Designing a minibinder against VapC

The target is the tRNA(fMet)-specific endonuclease VapC, the toxin of a bacterial toxin-antitoxin pair. The site is a mostly helical surface where hydrophobic side chains lie among charged ones.

Target sequence: MRIALDTNLLVYAEGVNGPERRDDARRIVDRLHLEHEIVIAVQTLGELHRVLTEKARMPSALAAEAAHGWRRLAHIAPSDETTLIAAYDLIDAHPHQIWDAIILSAAAEAGCGLLLSEDMQDGFVYRGVTVANPFAETLHPLLASLLETLP

Starting binder, 92 residues: MKDLSNKELFKELEKLAERSGISEIKIESDDDGGIYFSFYYHPFYVYLSANDAGAYIYDDDHVLLVKKYFFMFEDAFLYGLKKVFKLAKKLQ

This is the structural model for those sequences.
């Protein structure tokens, strides 16, 4: 299965919110990556760089190195005009922040079955993509199933 | 899975080799201080980089077939083992 990540998960994995959240995010990604493909929308890497430089005050070159690490680990899903138009249609039908809608549309276009997000509505389904909060006390059944089948 | 040191992971690989087709087990350092585990499982060469937590699998012609990265080396190690066994099973 292809599994998309939102920006906050990348930010956690880079340690911006401390070592506990970092280790949790890294463990979740690695556990899923054993049997599944991690997908990151190209704009999410841009947002990561912005957060690392602005919130963590990281030098731009080091923030770019972090983004390159994600490029090695994950499949990078492109976004184009079609992605954006689909995001506008999504917002009209089910209000979302514009950037969340673009990430979800890009995940759908990349053939993802799951988008990991703490901030979006847990259990929302869009074009075959299920949104799941990996930090929820009770995990969405789809996410829980993928984690249970790992050795 | 427990967090394992590189010495413990090497010993686990040696134990597995006694009851499987794994051979040519090595642990090496590169010029940058990175540590690599390597082994052969017919017809594949497997390289496991501790420095970048990566797994690489080549065929006998040294063509790269698999390259995958993780955050934790233990997960790259586990992936490399499982993947090479899956690839070899498909050849049967």
């Amino acid at each position: 299965m292809r599994i998309a990540l939102d920006t906050n998960l990348l930010v956690y994995a880079e340690g911006v919110n401390g070592p506990e959240r970092r280790d949790d995010a890294r463990r979740i990604v690695d556990r899923l990556h054993l049997e599944h493909e991690i997908v990151i929308a190209v704009q999410t890497l841009g947002e990561l760089h912005r957060v690392l430089t602005e919130k963590a005050r990281m030098p731009s070159a080091l923030a770019a190195e972090a983004a390159h690490g994600w490029r090695r680990l994950a499949h990078i899903a492109p976004s184009d005009e079609t992605t954006l138009i689909a995001a506008y249609d999504l917002i009209d039908a089910h209000p979302h922040q514009i950037w969340d809608a673009i990430i979800l549309s890009a995940a759908a276009e990349a053939g993802c079955g799951l988008l990991l997000s703490e901030d979006m509505q847990d259990g929302f389904v869009y074009r075959g993509v299920t949104v799941a909060n990996p930090f929820a006390e009770t995990l969405h059944p789809l996410l829980a199933s993928l984690l249970e089948t790992l050795p | 899975m427990k967090d394992l040191s590189n010495k413990e992971l090497f010993k686990e690989l040696e134990k597995l080799a006694e009851r499987s087709g794994i051979s040519e087990i090595k642990i090496e350092s590169d010029d940058d201080g990175g540590i690599y585990f390597s082994f052969y499982y017919h017809p594949f060469y497997v390289y496991l980089s501790a420095n970048d937590a990566g797994a690489y699998i080549y065929d006998d012609d040294h063509v790269l077939l698999v390259k995958k990265y993780f955050f934790m080396f233990e997960d790259a190690f586990l992936y490399g083992l499982k993947k090479v066994f899956k690839l070899a099973k498909k050849l049967q």

Every structure here, and every gain, loss or tie, is computed rather than measured. Each design adds mutations to the template, meaning the best binder so far.

What would you expect F71Y with Y79V to do to the strength of binding? The prediction is that they weaken it greatly. The binder's loop residue F71 lies against target R26, V29, D30, W70 and L73, while Y79, in its second helix, rests on target L34. No reliable binding pose emerges, so neither the added hydroxyl nor the smaller valine can be singled out.

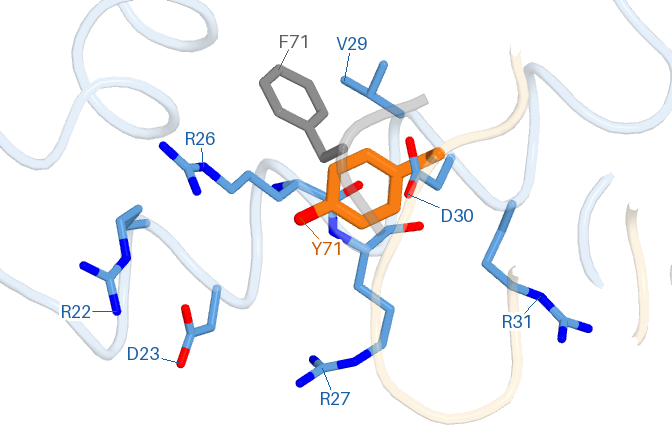
F71Y overlaid on the template's pose, with the old side chain in gray, the new in orange, and target residues including R26, V29 and D30 in blue. Throughout, dashed lines are the polar contacts of just the one model drawn; the description keeps to bonds found in a majority of the models.

Do Y69L and K82M disrupt the binder's association with the target? No, predicted association is about the same, and the template stays. On the binder's fifth strand, L69 keeps the backbone hydrogen bond to target H33 and the contact with R72. In the second helix, M82 gives up a salt bridge to target E35 but still touches P151, suggesting that this bridge is dispensable.

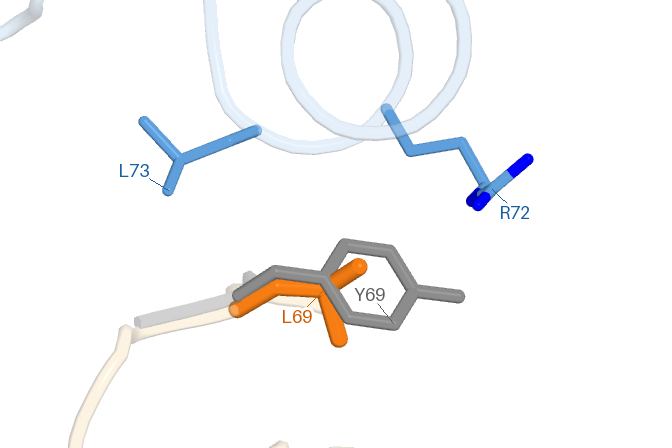
Y69L beside target R72 and L73.

Would dropping Y69F with F71N from the panel mean missing a better binder? No, predicted binding declines sharply. F69 only sheds a hydroxyl, whereas N71 puts a small polar amide where a ring met target V29, W70 and L73. Lost hydrophobic packing is a plausible cause, but the binder cannot be placed well enough to tell.

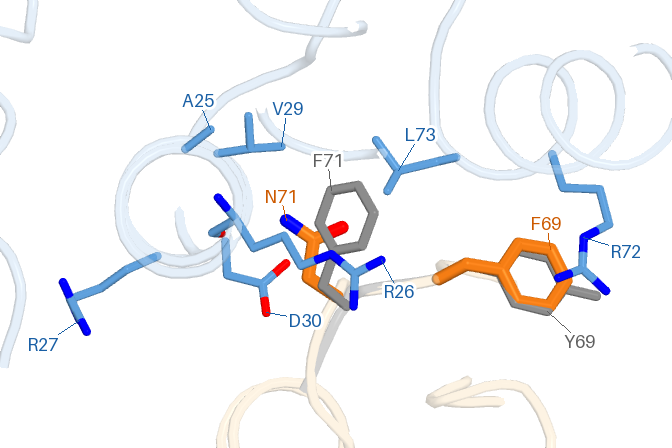
F71N and Y69F overlaid on the template's pose, near target V29, D30, R72 and L73.

I only have budget for variants expected to improve binding. Does D52Y with F71D qualify? It doesn't; predicted binding falls steeply, leaving no dependable pose. The binder's loop residue D52 only grazes target R72 in the template. D71 would bring a negative charge onto a hydrophobic patch beside target D30, which is probably costly, though Y52 may contribute.

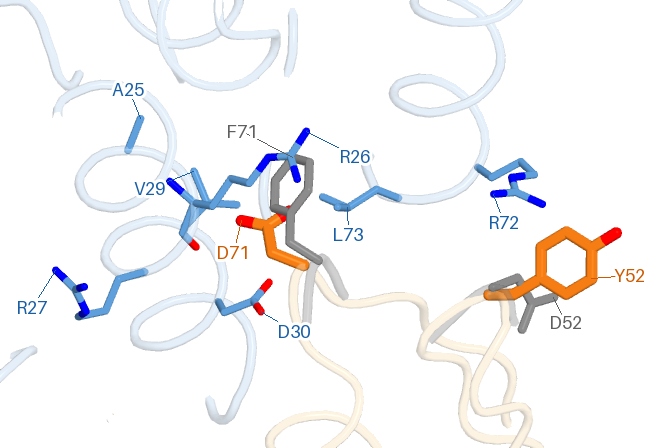
F71D and D52Y overlaid on the template's pose, near target R26, V29, D30 and R72.

Any binding penalty from F71L with K86R? None; the prediction is a bonus, and this becomes the template. L71 touches the same target residues as the phenylalanine and keeps the backbone hydrogen bond to D30, while R86, in the second helix, preserves a salt bridge to target E35. Binder Y69 now reaches target L73 and binder M72 reaches target R26, although binder K68 loses its hydrogen bond to the target's H36 backbone. Leucine may let the loop settle more snugly, but either mutation could be responsible.

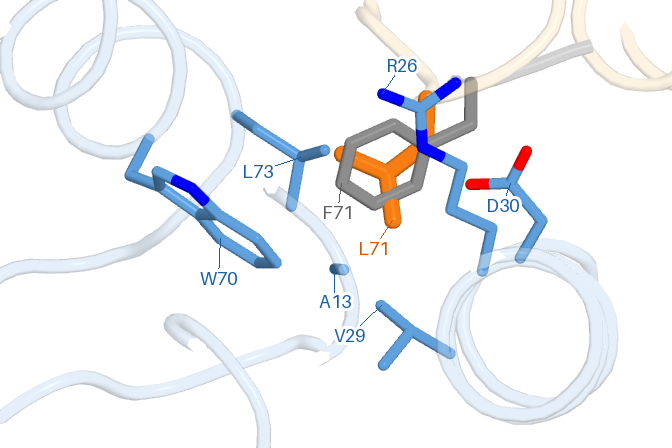
F71L among target R26, V29, D30, W70 and L73.

What would you expect from L71V with Y79E, if anything? Much weaker binding is predicted, without a trustworthy pose. The shorter, branched valine may not reach target W70 and L73 as leucine does, and glutamate is a poor replacement for a ring lying on target L34.

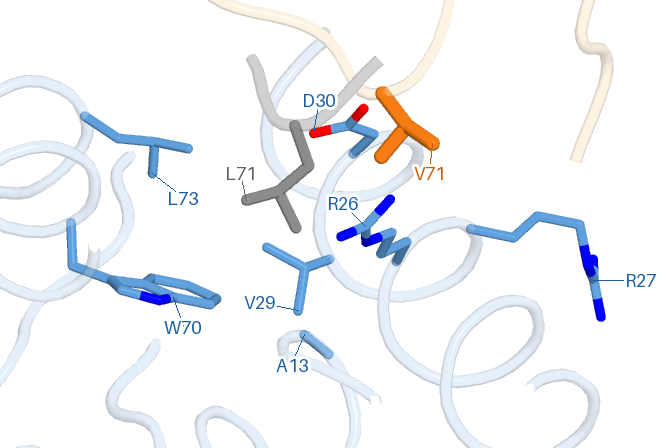
L71V overlaid on the template's pose, near target V29, D30, W70 and L73.

Do K82E and R86Q disrupt association? Yes, modelled association suffers badly. Both salt bridges to target E35 vanish: E82 only brushes target P151, and Q86 has no lasting contact. Since the bridge from binder position 82 was lost harmlessly before, the likely trouble is removing both positive charges, placing an acid near E35, or the two together.

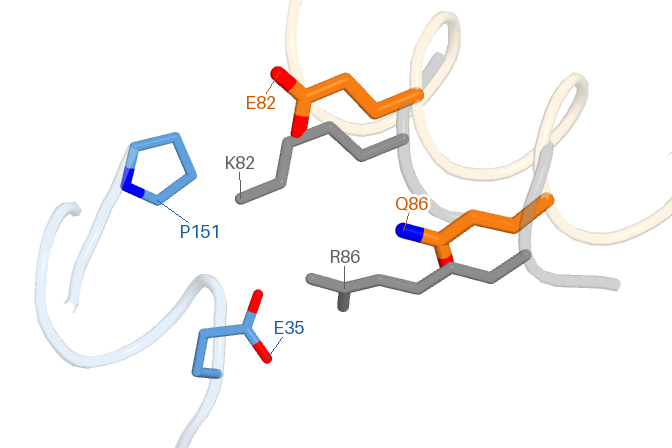
K82E and R86Q with target E35 and P151.

Would dropping D75Y with K82M from the panel mean missing a better binder? Yes, keep it; predicted binding is far better, and it becomes the template. In the binder's second helix, D75 holds a negative charge close to target D30. Y75 removes that charge and spreads across target D30, R31 and L34, while binder M72 gains packing against D30. M82 again keeps target P151 and loses the E35 bridge. Less repulsion and broader packing could explain the gain, although D75Y is not tested alone.

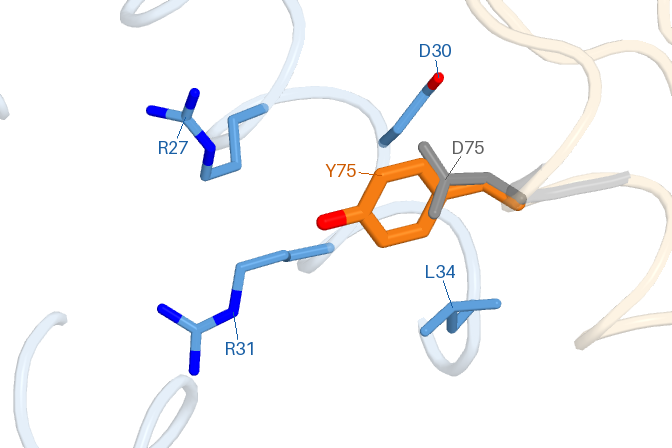
D75Y with target R27, D30, R31 and L34.

If my budget covers only expected improvements, does K2R with F70S qualify? It doesn't; computed binding drops a long way, and the pose becomes uncertain. Binder K2 sits in a loop with no stable target contact, but F70, in the interface loop, covers target D30, H33 and L34. Serine probably leaves too much of that surface bare.

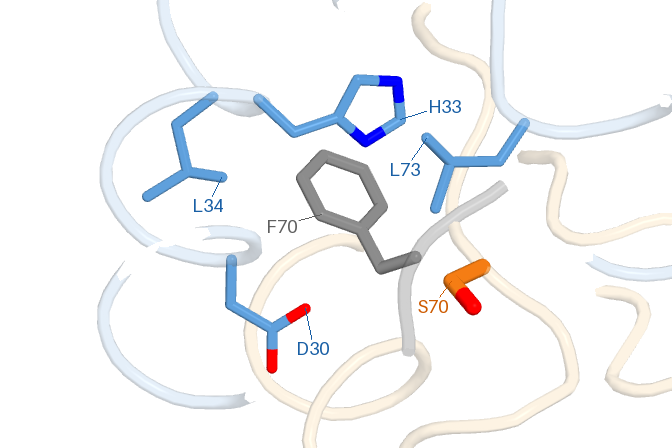
F70S with target D30, H33, L34 and L73.

Any binding penalty from E28K with F70W? Yes, a penalty is predicted. Position 28, on the binder's first strand, has no consistent target contact in either form. The binder's new tryptophan still meets target D30, H33 and L34, but binder M72 stops packing against D30. The larger ring may be nudging the loop out of place.

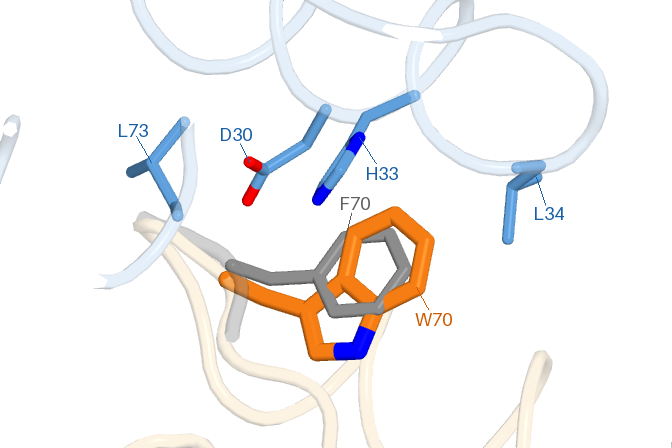
F70W with target D30, H33, L34 and L73.

What would you expect D52E with K68E to do to binding? They are predicted to weaken it. In this template, binder D52 forms a salt bridge with target R72, and E52 retains it. On the fifth strand, K68 lies against target H33 and hydrogen bonds to its backbone, whereas E68 makes a hydrogen bond to H33 without the packing. That reduced contact may account for the decline.

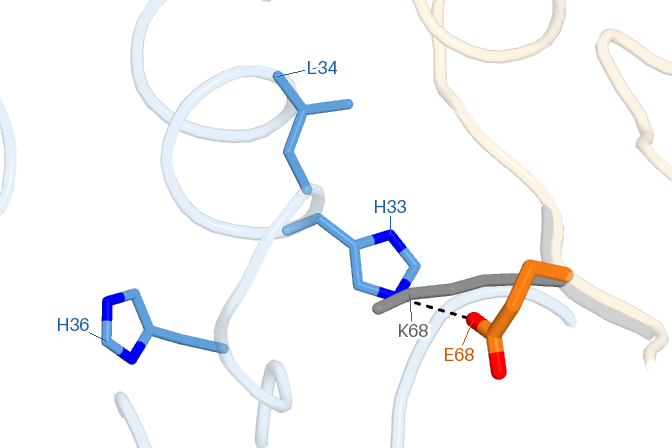
K68E with target H33, L34 and H36.

Do F70M and Y79I disrupt association? Yes, severely in the prediction, and no convincing pose remains. Both replacements are hydrophobic, but each removes a ring that lay on target L34. This suggests that shape matters here as well as hydrophobicity.

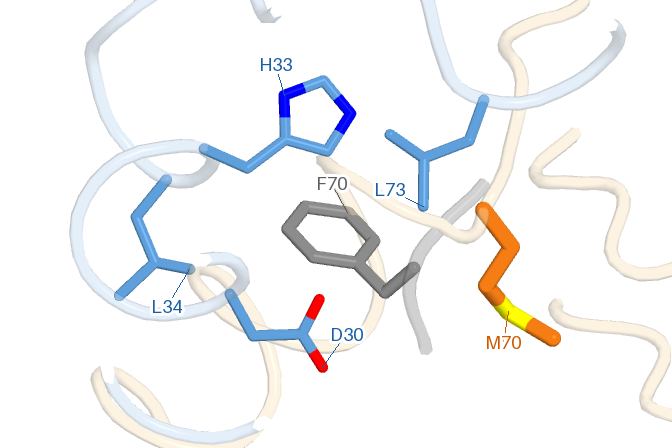
F70M overlaid on the template's pose, near target D30, H33 and L34.

Would dropping L71Q with Y75F from the panel mean missing a better binder? No, drop it; predicted binding declines. Q71 keeps the backbone hydrogen bond to target D30 but loses touch with V29, and binder M72 no longer packs against D30. F75 keeps the tyrosine's contacts and adds target R27. A polar amide on the hydrophobic patch is a plausible cost, though the missing hydroxyl could also matter.

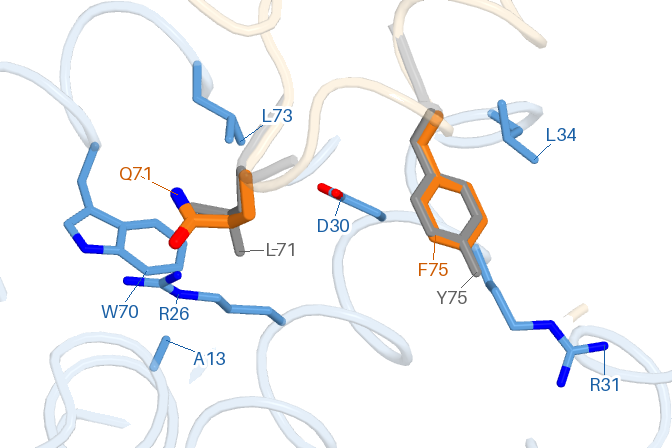
L71Q and Y75F with target R26, D30, R31, L34, W70 and L73.

With funds only for predicted gains, does F70Q with L78F qualify? It doesn't; modelled binding goes down heavily, and the binder has no clear placement. In the template, binder F70 and the second helix's L78 both lean on target L34. Glutamine gives up aromatic packing and phenylalanine may crowd the helix, but their effects cannot be separated.

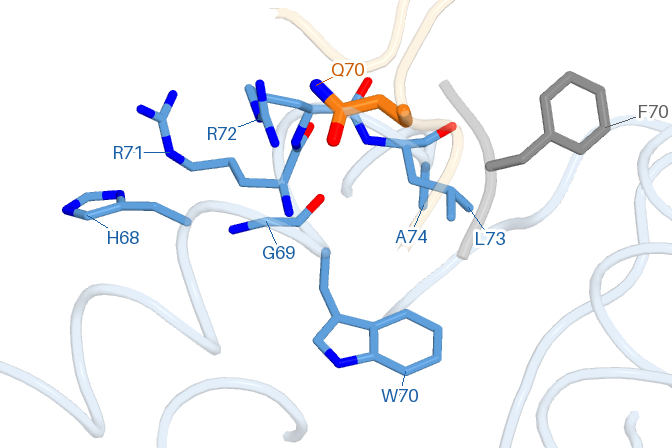
F70Q overlaid on the template's pose, with target residues including W70, R72 and L73.

Any binding penalty from F70Y with Y75K? Yes, a large predicted one, with no credible pose. Lysine might seem a good partner for target D30, but it removes the ring that also covers R31 and L34. The hydroxyl added at binder position 70 may also be hard to accommodate. Without new contacts to inspect, both explanations are tentative.

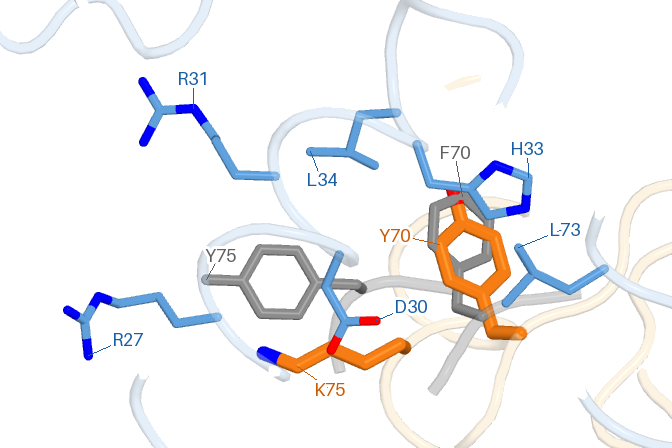
F70Y and Y75K with target D30, R31, H33 and L34.

The best design overall carries F71L, D75Y, K82M and K86R. It is predicted to bind far better than the starting binder, and its interface is modelled with confidence.

Final sequence: MKDLSNKELFKELEKLAERSGISEIKIESDDDGGIYFSFYYHPFYVYLSANDAGAYIYDDDHVLLVKKYFLMFEYAFLYGLMKVFRLAKKLQ

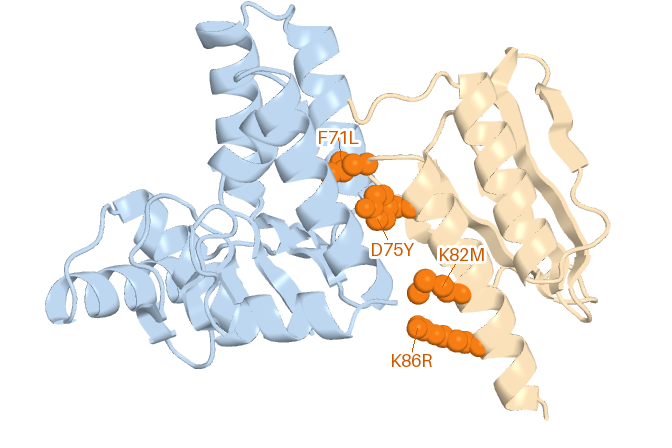
The whole final complex, with the target in pale blue, the binder in pale orange, and side chains that differ from the start as orange spheres.

The predictions favor a binder that covers the target surface from R26 to L34, along with W70 and L73, using mostly hydrophobic side chains. Binder position 70 does best with phenylalanine, as every design replacing it fares worse. Position 71 suits leucine or phenylalanine, and position 75 suits an uncharged ring, with tyrosine in the best design. Binder L78 and Y79 complete the cover over target L34, while backbone hydrogen bonds tie binder position 69 to target H33, and positions 71 and 72 to target D30.

Around that core, the predictions favor binder K68 against target H33, an acid at binder position 52 facing target R72, and a positive side chain at binder position 86 facing target E35, with methionine acceptable at 82. They argue against polar or short side chains at 71, losing the ring at 79, and acids on the binder's second helix near target D30 or E35. Because the mutations come in pairs, each preference for a single position remains an inference.